# Reading an antibody interface with a DUF2845 protein

The target is a DUF2845 domain-containing protein from Gammaproteobacteria. The site addressed here is a short helix together with the strands and loops beside it.

Target sequence: MMKTTLLAALLLLASLAQASSTLRCGSELISLGDSAWEVLRKCGEPVNQSQLGLKLQRDEYGLRYDVGVEEWIYGPRNGMYHILRFEGGRLRDIRSERNL

Starting antibody Fv: VH: QITLKESGPTLVKPTQTLTLTCTFSGFSLSTVGVIVSWIRQPPGKALEWLASIRGKYDKSNNPSLKSRLTVTKDTSKNQVVLTMTNMDPVDTATYYCARLIVGRENAGVIDIWGQGTLVTVSS VL: DIQMTQSPSSLSTSVGDRVTITCRASQDISNYLAWYQQKPGKAPKLLIYAASKLASGVASRFSGSGSGTDFTFTISSLQPEDVATYFCQQGYSEHLTFGQGTKLEIK

Computed backbone of the complex, before any changes:
């Protein structure tokens, strides 16, 4: 049988992520738009923290500027990892994955 | 043993720019989640937070002093630098650098203070 | 900014007495409050964090309580070495703010 097909299916399963607008940390809830300070206060230290680069943004007047993009990883918790992406110090994406 | 030490001029004339360096020993500034803050205390007065830095893009300045303050981090030298422009006699204070911890069980806590450096602003 | 109002501004009492110092926040800060001891010419030393948790190596006569806007710091039995100025500090906001301090002296 197709080992490459089975491997691709397993990689697909491992890469399946659930996006959400919130994440619970104990009794606290973080939401998209929260500051990095708020996330640290509610969820504690991540197990991994990476700089992903710069992202070009425009303000309401069209002026271009760069913001830093960070990725924080929490877990594993019940076999799940939670991957948080920050842009300019604000939480923009929450994904949950079984394998990284 | 983890220590923080402030260094820089102790006497500055009005309108000059102050540059203070905080040097860390016993741990690395590249450690995940480390926040460094600058705090000052005028003689006989309350402590005032000036600025904090966690990463190159993750900084905050006291809004009342924002245009005067620049904070930078040099992980290769294990140092944080504060620059404060247009000094005035009212800025006379002891200046501290500090390690700040934020977490679920912590309340934005300063666990390690530098010994402080008195900066006098006078003509 | 979150204003921290501390009282009293000074206190003179006897060795062995119970000391109580209060701190009020201008908004709800949950339990994100710390207490520091500062002796003349020295940097502050952390005593209490998260409103009520004792820092490592700190004597058990020190305690804290409160949540929301009203917080209390207590020395159960004052010792001579406790002569100092005591400050509260909120860490709810990244714009840290401090109480104005309470100078504690022995009669």
């Amino acid at each position: 049988m197709m080992k490459t097909t089975l491997l691709a299916a397993l990689l697909l399963l491992a890469s399946l992520a659930q996006a959400s607008s919130t994440l619970r940390c104990g009794s606290e809830l973080i939401s998209l738009g929260d500051s990095a300070w708020e996330v640290l206060r509610k969820c504690g230290e991540p197990v991994n923290q990476s700089q992903l680069g710069l992202k070009l943004q425009r303000d309401e007047y069209g002026l271009r500027y760069d913001v830093g993009v960070e990725e924080w990883i929490y877990g594993p918790r019940n076999g799940m990892y939670h991957i948080l992406r920050f842009e300019g110090g604000r939480l923009r994406d929450i994904r949950s994955e079984r394998n990284l | 043993q983890i220590t923080l030490k402030e260094s820089g001029p102790t006497l500055v004339k009005p309108t000059q720019t102050l540059t203070l360096t905080c040097t860390f020993s016993g741990f690395s500034l590249s450690t995940v989640g480390v926040i460094v803050s600058w705090i000052r205390q005028p003689p006989g007065k309350a402590l005032e937070w000036l600025a904090s830095i966690r990463g190159k893009y993750d900084k905050s300045n006291n809004p009342s002093l924002k245009s005067r303050l620049t904070v930078t981090k040099d992980t290769s030298k294990n140092q944080v630098v504060l620059t404060m422009t247009n000094m005035d006699p009212v800025d006379t204070a002891t200046y501290y650098c500090a390690r700040l911890i934020v977490g679920r069980e912590n309340a934005g806590v300063i666990d390690i203070w530098g010994q402080g450096t008195l900066v006098t602003v006078s003509s | 900014d979150i204003q921290m109002t501390q009282s009293p501004s000074s206190l003179s009492t006897s060795v062995g007495d119970r000391v109580t110092i209060t701190c009020r926040a201008s908004q709800d800060i949950s339990n994100y409050l710390a207490w520091y001891q500062q002796k003349p010419g020295k940097a502050p030393k952390l005593l209490i964090y998260a409103a009520s948790k004792l820092a490592s190596g700190v004597a058990s006569r020190f305690s804290g309580s409160g949540s929301g806007t009203d917080f209390t710091f207590t020395i159960s039995s004052l010792q001579p070495e406790d002569v100092a100025t005591y400050f509260c500090q909120q860490g709810y906001s990244e714009h840290l703010t401090f109480g104005q301090g309470t100078k504690l002296e022995i009669k």

All structures and binding outcomes here are computed, and none has been measured. Numbering runs sequentially along each chain, without a standard antibody scheme.

The target's helix includes W37, L40, R41, K42 and C43, and its neighbouring strands carry Q49, L54, G68 and E70. Each trial edits the best design so far, called the baseline, and is compared with it.

## The loops around the target helix

Trial 1 is light-chain G91E, which is predicted to bind far worse than the baseline. This CDR-L3 glycine only grazes target W37 and R41, and with glutamate the complex has no reliable modelled arrangement. A plausible inference is that the position lacks room for a charged side chain. Glycine stays.

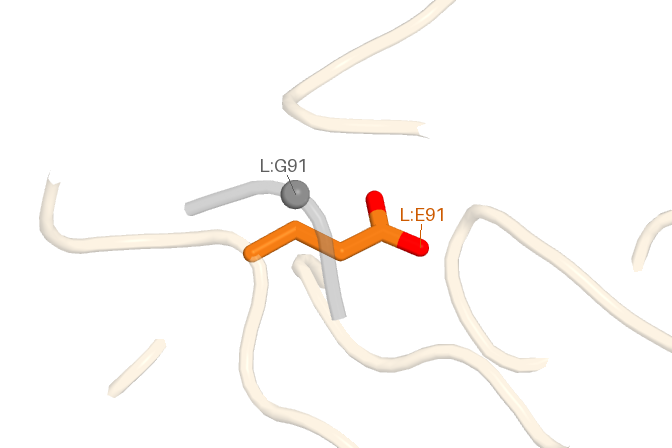
Light-chain G91E, with the old side chain gray and the new one orange; target residues are blue in close-ups, but none is near enough to be drawn here. Dashes in these pictures mark polar contacts in a single prediction; the text goes by what most predictions agree on, which may be fewer bonds.

Trial 2 evaluates heavy-chain G33H with light-chain E94I, and this binder is expected to bind more weakly than the baseline. The glycine lies at the edge of contact with target Q49, and the glutamate rests against target W37. The variant cannot be placed with confidence, so contacts do not reveal which edit is responsible. Neither is kept.

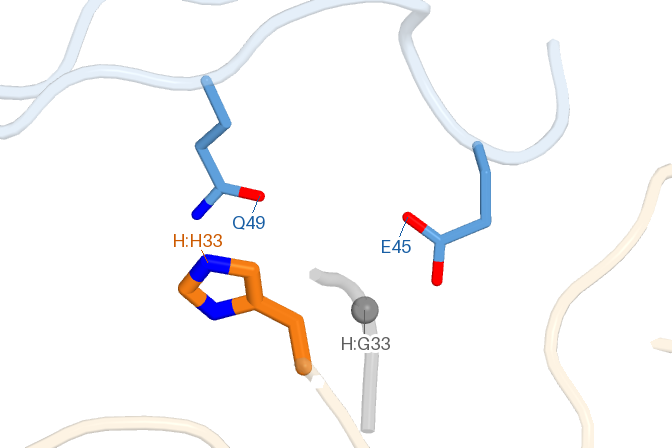
Heavy-chain G33H with target E45 and Q49.

Trial 3 pairs heavy-chain G103Q and R104D, and the modelled complex is far less favorable than the baseline. In CDR-H3, the glycine brushes target L40 and R41, while the arginine lies along target K42, C43 and G44. The variant has no dependable pose. Aspartate may suit the partly negative end of a helix poorly, or glutamine may crowd the loop. Both edits are dropped.

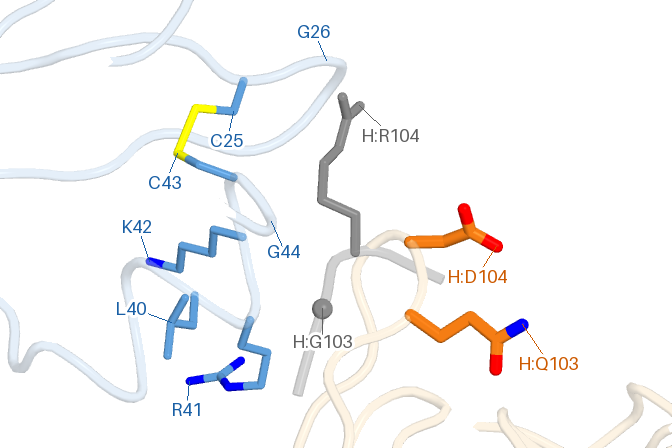
Heavy-chain G103Q and R104D, laid onto the earlier design's pose, with target L40, R41, K42, C43 and G44.

In trial 4, heavy-chain R104I seems to leave predicted complex formation about where it was. Isoleucine retains contact with target C43 but gives up K42 and G44. Elsewhere, heavy-chain R54 gains a hydrogen bond to target Q49, the light-chain G91 backbone gains one to target W37, and heavy-chain I35 loses its packing on W37. These shifts may offset one another, or the arginine may simply contribute little. The baseline stands.

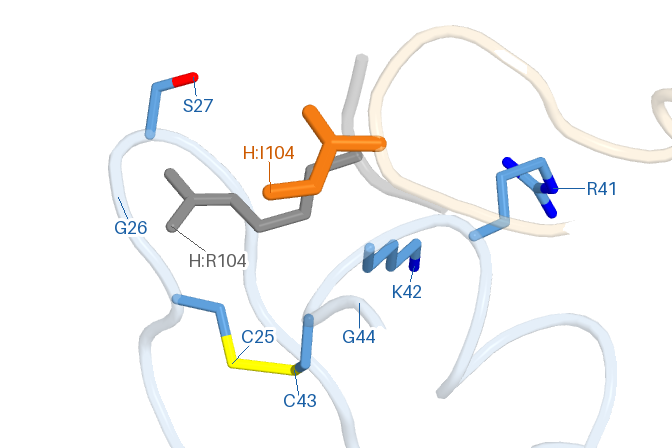
Heavy-chain R104I with target R41, K42, C43 and G44.

## The strand surface and the CDR3 loops

In trial 5, heavy-chain Y57L is predicted to leave binding essentially unchanged. At this CDR-H2 position, leucine covers target L54 and G68 just as tyrosine does, and the light-chain G91 backbone picks up a hydrogen bond to target W37. An aliphatic side chain apparently suffices for this small patch, but it offers no advantage and tyrosine remains.

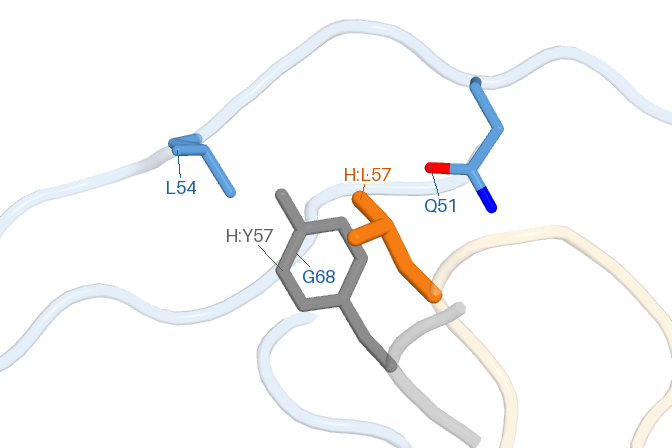
Heavy-chain Y57L with target Q51, L54 and G68.

Trial 6, heavy-chain A107G, gives a predicted affinity gain. Alanine has no persistent target contact, and glycine only just reaches target R41. Meanwhile, target W37 loses both its packing with heavy-chain I35 and its hydrogen bond with the light-chain Y92 backbone. The contacts do not explain the gain, although glycine's backbone freedom might let CDR-H3 settle more comfortably. This variant becomes the baseline.

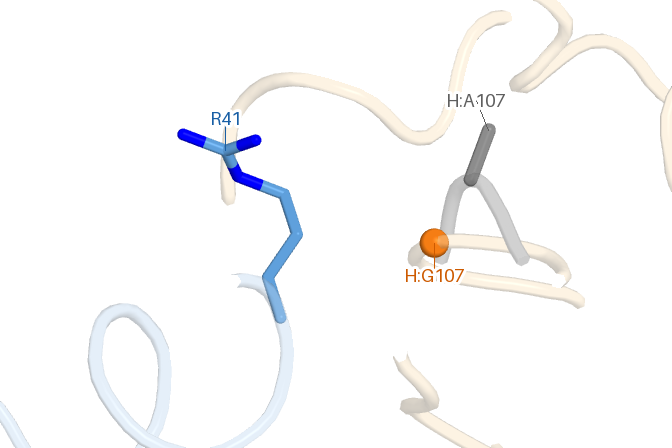
Heavy-chain A107G with target R41.

Trial 7 is light-chain H95L, which is predicted to bind about as well as the baseline. Neither side chain holds a contact with the target, a reminder that a residue can sit in CDR-L3 without being part of the interface. Histidine is retained.

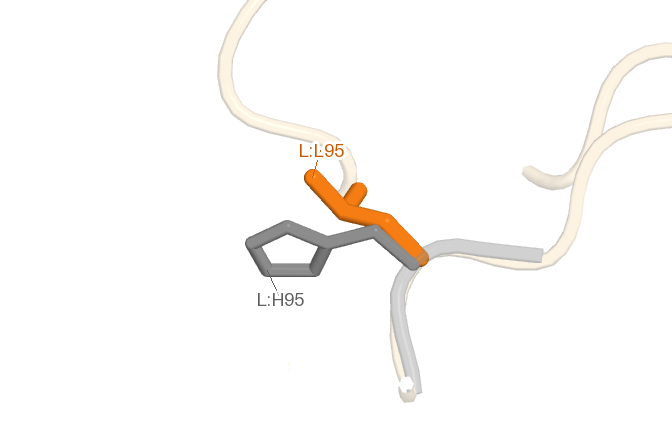
Light-chain H95L, with no target residue close enough to be drawn.

Trial 8 evaluates heavy-chain V102W with light-chain E94F, and computed binding is far weaker than the baseline's. The valine nestles among target W37, L40 and R41, and the glutamate also meets W37. With both replaced, no trustworthy pose emerges. Large aromatic rings may overfill the space around the helix, though neither edit is tested alone. Both are discarded.

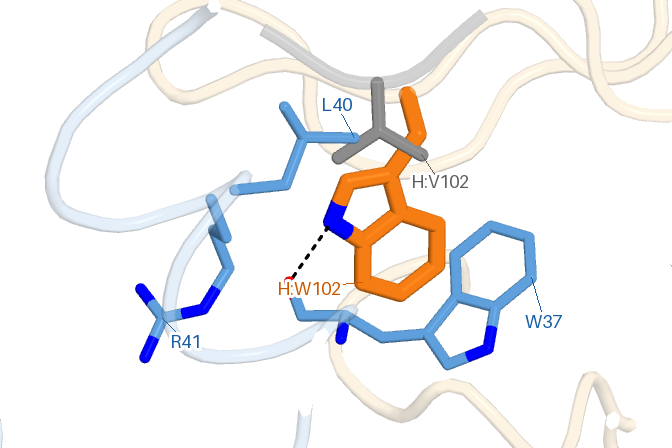
Heavy-chain V102W with target W37, L40 and R41.

Trial 9 repeats heavy-chain Y57L, and in the modelled complex it binds less favorably than the baseline. Tyrosine now spreads over target L54, D66, V67, G68 and G88, whereas leucine reaches only V67. The ring appears to do more here than in trial 5, so an edit's cost can depend on the rest of the design. Tyrosine stays.

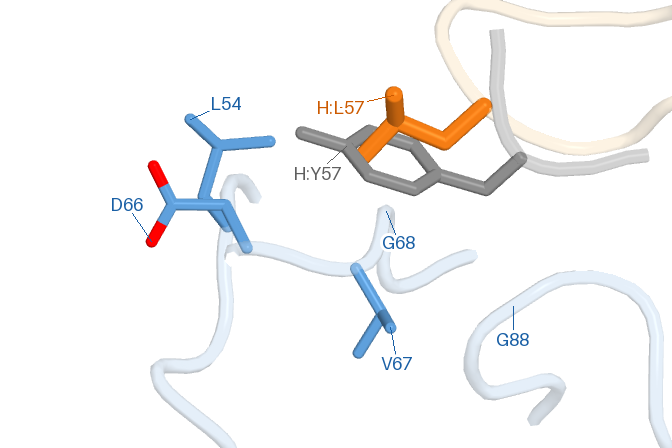
Heavy-chain Y57L with target L54, D66, V67, G68 and G88.

In trial 10, heavy-chain L100V is predicted to favor complex formation relative to the baseline. Both leucine and valine sit against target W37, so the partner alone does not explain the improvement. The shorter, beta-branched valine may fit more neatly beside the indole ring. The edit is carried forward alongside heavy-chain A107G.

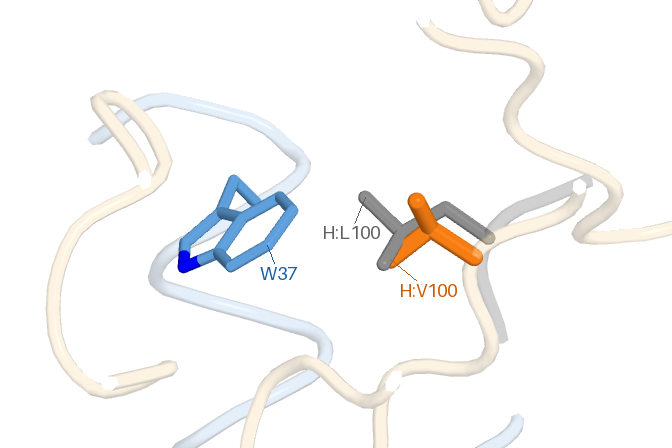
Heavy-chain L100V with target W37.

## The charges around target E70

In trial 11, heavy-chain D58S is predicted to weaken binding greatly. The aspartate touches target G89 and sits near the like charge of target E70. Serine replaces that apparent repulsion with a hydrogen bond to E70, but its neighbours rearrange. Heavy-chain R54 moves its salt bridge from target E70 to E45 and leans on L40, while heavy-chain Y57 trades target D66 and V67 for Q51. The wider disturbance of CDR-H2 probably outweighs the local benefit, and the edit is dropped.

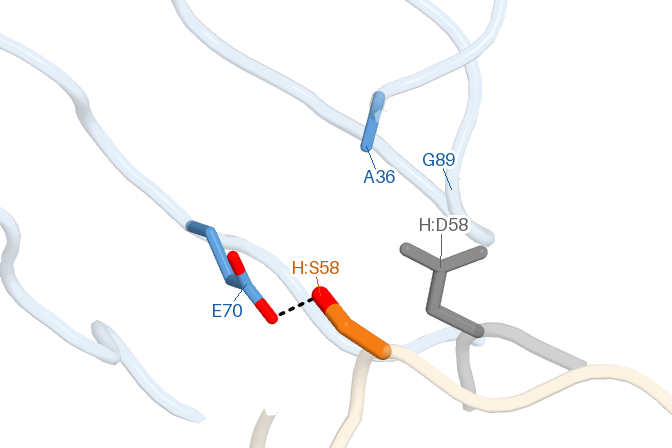
Heavy-chain D58S with target A36, E70 and G89.

Trial 12, heavy-chain V32I with heavy-chain R54H, gives a large predicted affinity loss. Valine touches target Q49, and isoleucine extends this to E45, P46 and N48. Histidine settles against target L40 and W72, but the arginine's salt bridge to E70 is gone. Heavy-chain Y57 again loses target D66 and V67, and heavy-chain D58 is no longer close to target E70. The parallel with trial 11 suggests that the bridge matters, although these paired edits cannot prove it. Neither is kept.

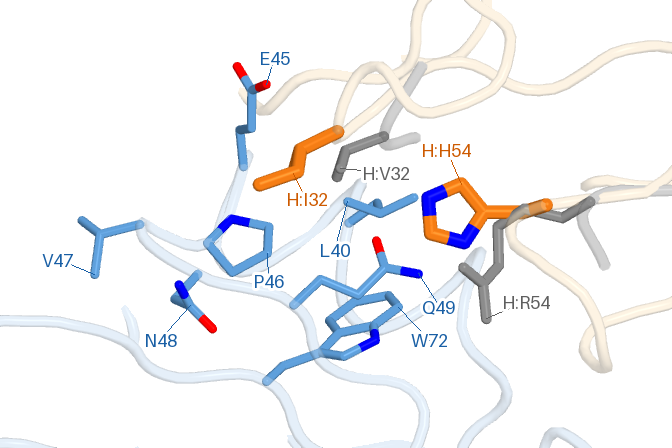
Heavy-chain V32I and R54H with target L40, E45, P46, N48, Q49 and W72.

## The end of the target helix

Trial 13 is heavy-chain R104K, with predicted binding about equal to the baseline's. Lysine preserves the positive charge and the packing along target K42, C43 and G44, but lacks the arginine's hydrogen bond to the K42 backbone. That bond seems to add little. The baseline is unchanged.

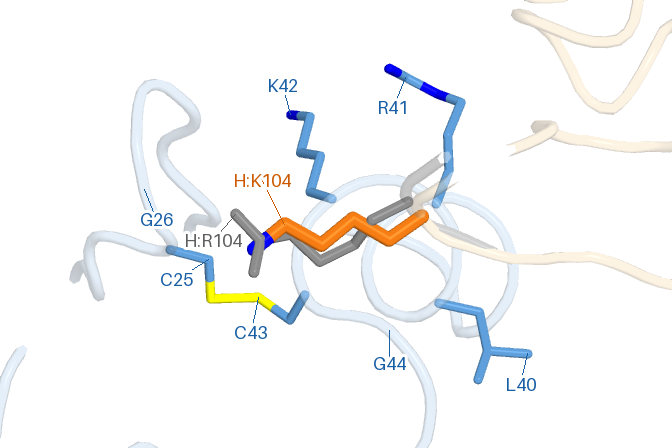
Heavy-chain R104K with target L40, R41, K42, C43 and G44.

Trial 14 evaluates heavy-chain R104I on the present baseline, and this binder is expected to bind about as strongly. Isoleucine keeps target C43 and G44 while losing both the packing and the hydrogen bond at K42. Positive charge therefore looks dispensable, which points to the added negative charge, the glutamine, or both as the trouble in trial 3. Arginine remains.

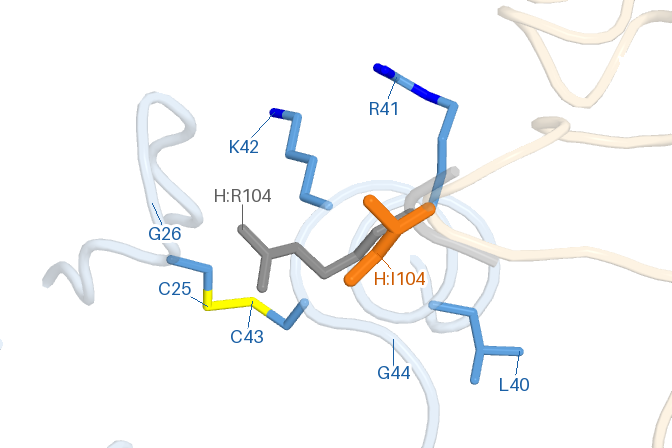
Heavy-chain R104I with target L40, R41, K42, C43 and G44.

## Target W37 and the adjoining strands

Trial 15 combines heavy-chain I35F and light-chain N31Y, and the modelled complex is more favorable than the baseline. The CDR-H1 isoleucine is back in contact with target W37 in that baseline, and phenylalanine reaches both W37 and L40. Light-chain position 31 has no lasting target contact before or after. Among other heavy-chain residues, V32 gains target P46, Y57 loses target D66, V102 loses target R41, and D58 escapes the nearby charge of target E70. Fuller packing on the helix is a reasonable explanation, but credit belongs to the pair. Both edits enter the baseline.

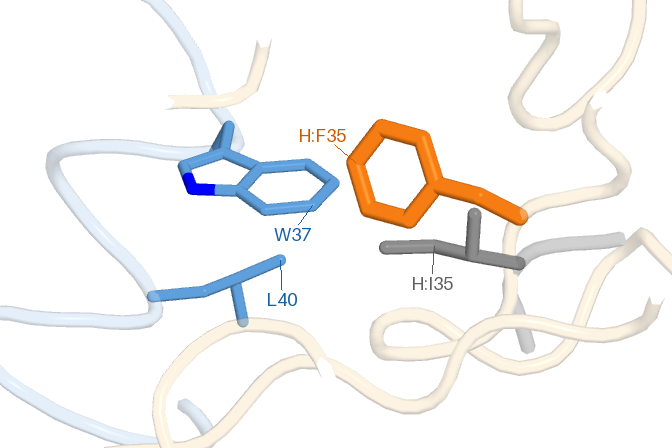
Heavy-chain I35F with target W37 and L40.

In trial 16, heavy-chain Y57F seems to leave predicted complex formation much the same. Phenylalanine keeps the tyrosine's contacts with target L54, V67 and G68 and adds D66. Read with trial 9, this suggests that the ring matters more than its hydroxyl. The baseline keeps tyrosine.

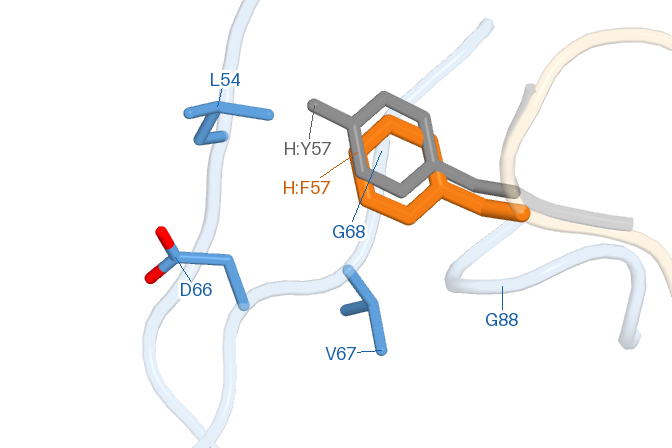
Heavy-chain Y57F with target L54, D66, V67, G68 and G88.

In trial 17, light-chain E94L is predicted to weaken binding. Both side chains lie against target W37, so direct contacts do not account for the loss. With target S35 and R90 nearby, the surroundings may favor a polar or acidic residue. That would also fit the isoleucine and phenylalanine variants of trials 2 and 8, although each carries another edit. Glutamate stays.

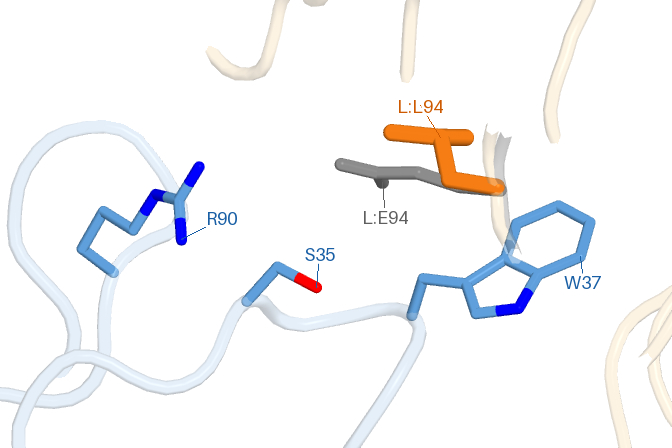
Light-chain E94L with target S35, W37 and R90.

## The whole interface

The best design overall comes from trial 15. It carries heavy-chain I35F, L100V and A107G with light-chain N31Y, and is predicted to bind far better than the start, through a confidently modelled interface.

Final antibody Fv: VH: QITLKESGPTLVKPTQTLTLTCTFSGFSLSTVGVFVSWIRQPPGKALEWLASIRGKYDKSNNPSLKSRLTVTKDTSKNQVVLTMTNMDPVDTATYYCARVIVGRENGGVIDIWGQGTLVTVSS VL: DIQMTQSPSSLSTSVGDRVTITCRASQDISYYLAWYQQKPGKAPKLLIYAASKLASGVASRFSGSGSGTDFTFTISSLQPEDVATYFCQQGYSEHLTFGQGTKLEIK

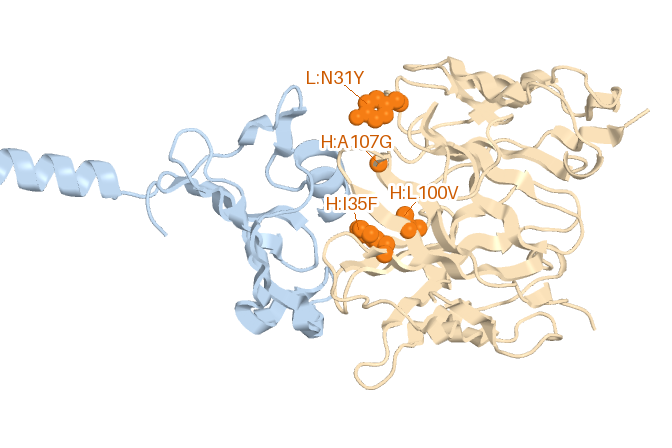
The whole final complex, with the target pale blue, the binder pale orange and the side chains that differ from the start as orange spheres.

The predictions favor a close fit around target W37 and L40. Heavy-chain F35, V100 and V102 gather around W37 with light-chain E94 and L96, while light-chain Y32 and Y92 hold target R41. In the heavy chain, valine is preferred to leucine at 100 and glycine to alanine at 107, and phenylalanine at 35 is supported together with light-chain Y31. Light-chain position 94 does best with glutamate among the residues tried.

Across the strands, the models favor an aromatic ring at heavy-chain position 57 and a salt bridge from heavy-chain R54 to target E70, with heavy-chain D58 left in place. There is more freedom at heavy-chain position 104, which accepts arginine, lysine or isoleucine, and at light-chain position 95, which accepts histidine or leucine.

The predictions argue against glutamate at light-chain position 91, hydrophobic replacements for light-chain E94, and serine at heavy-chain position 58. On the less certain evidence of paired edits, they also discourage enlarging heavy-chain G33, V102 or G103, putting aspartate at heavy-chain position 104, and exchanging heavy-chain R54 for histidine.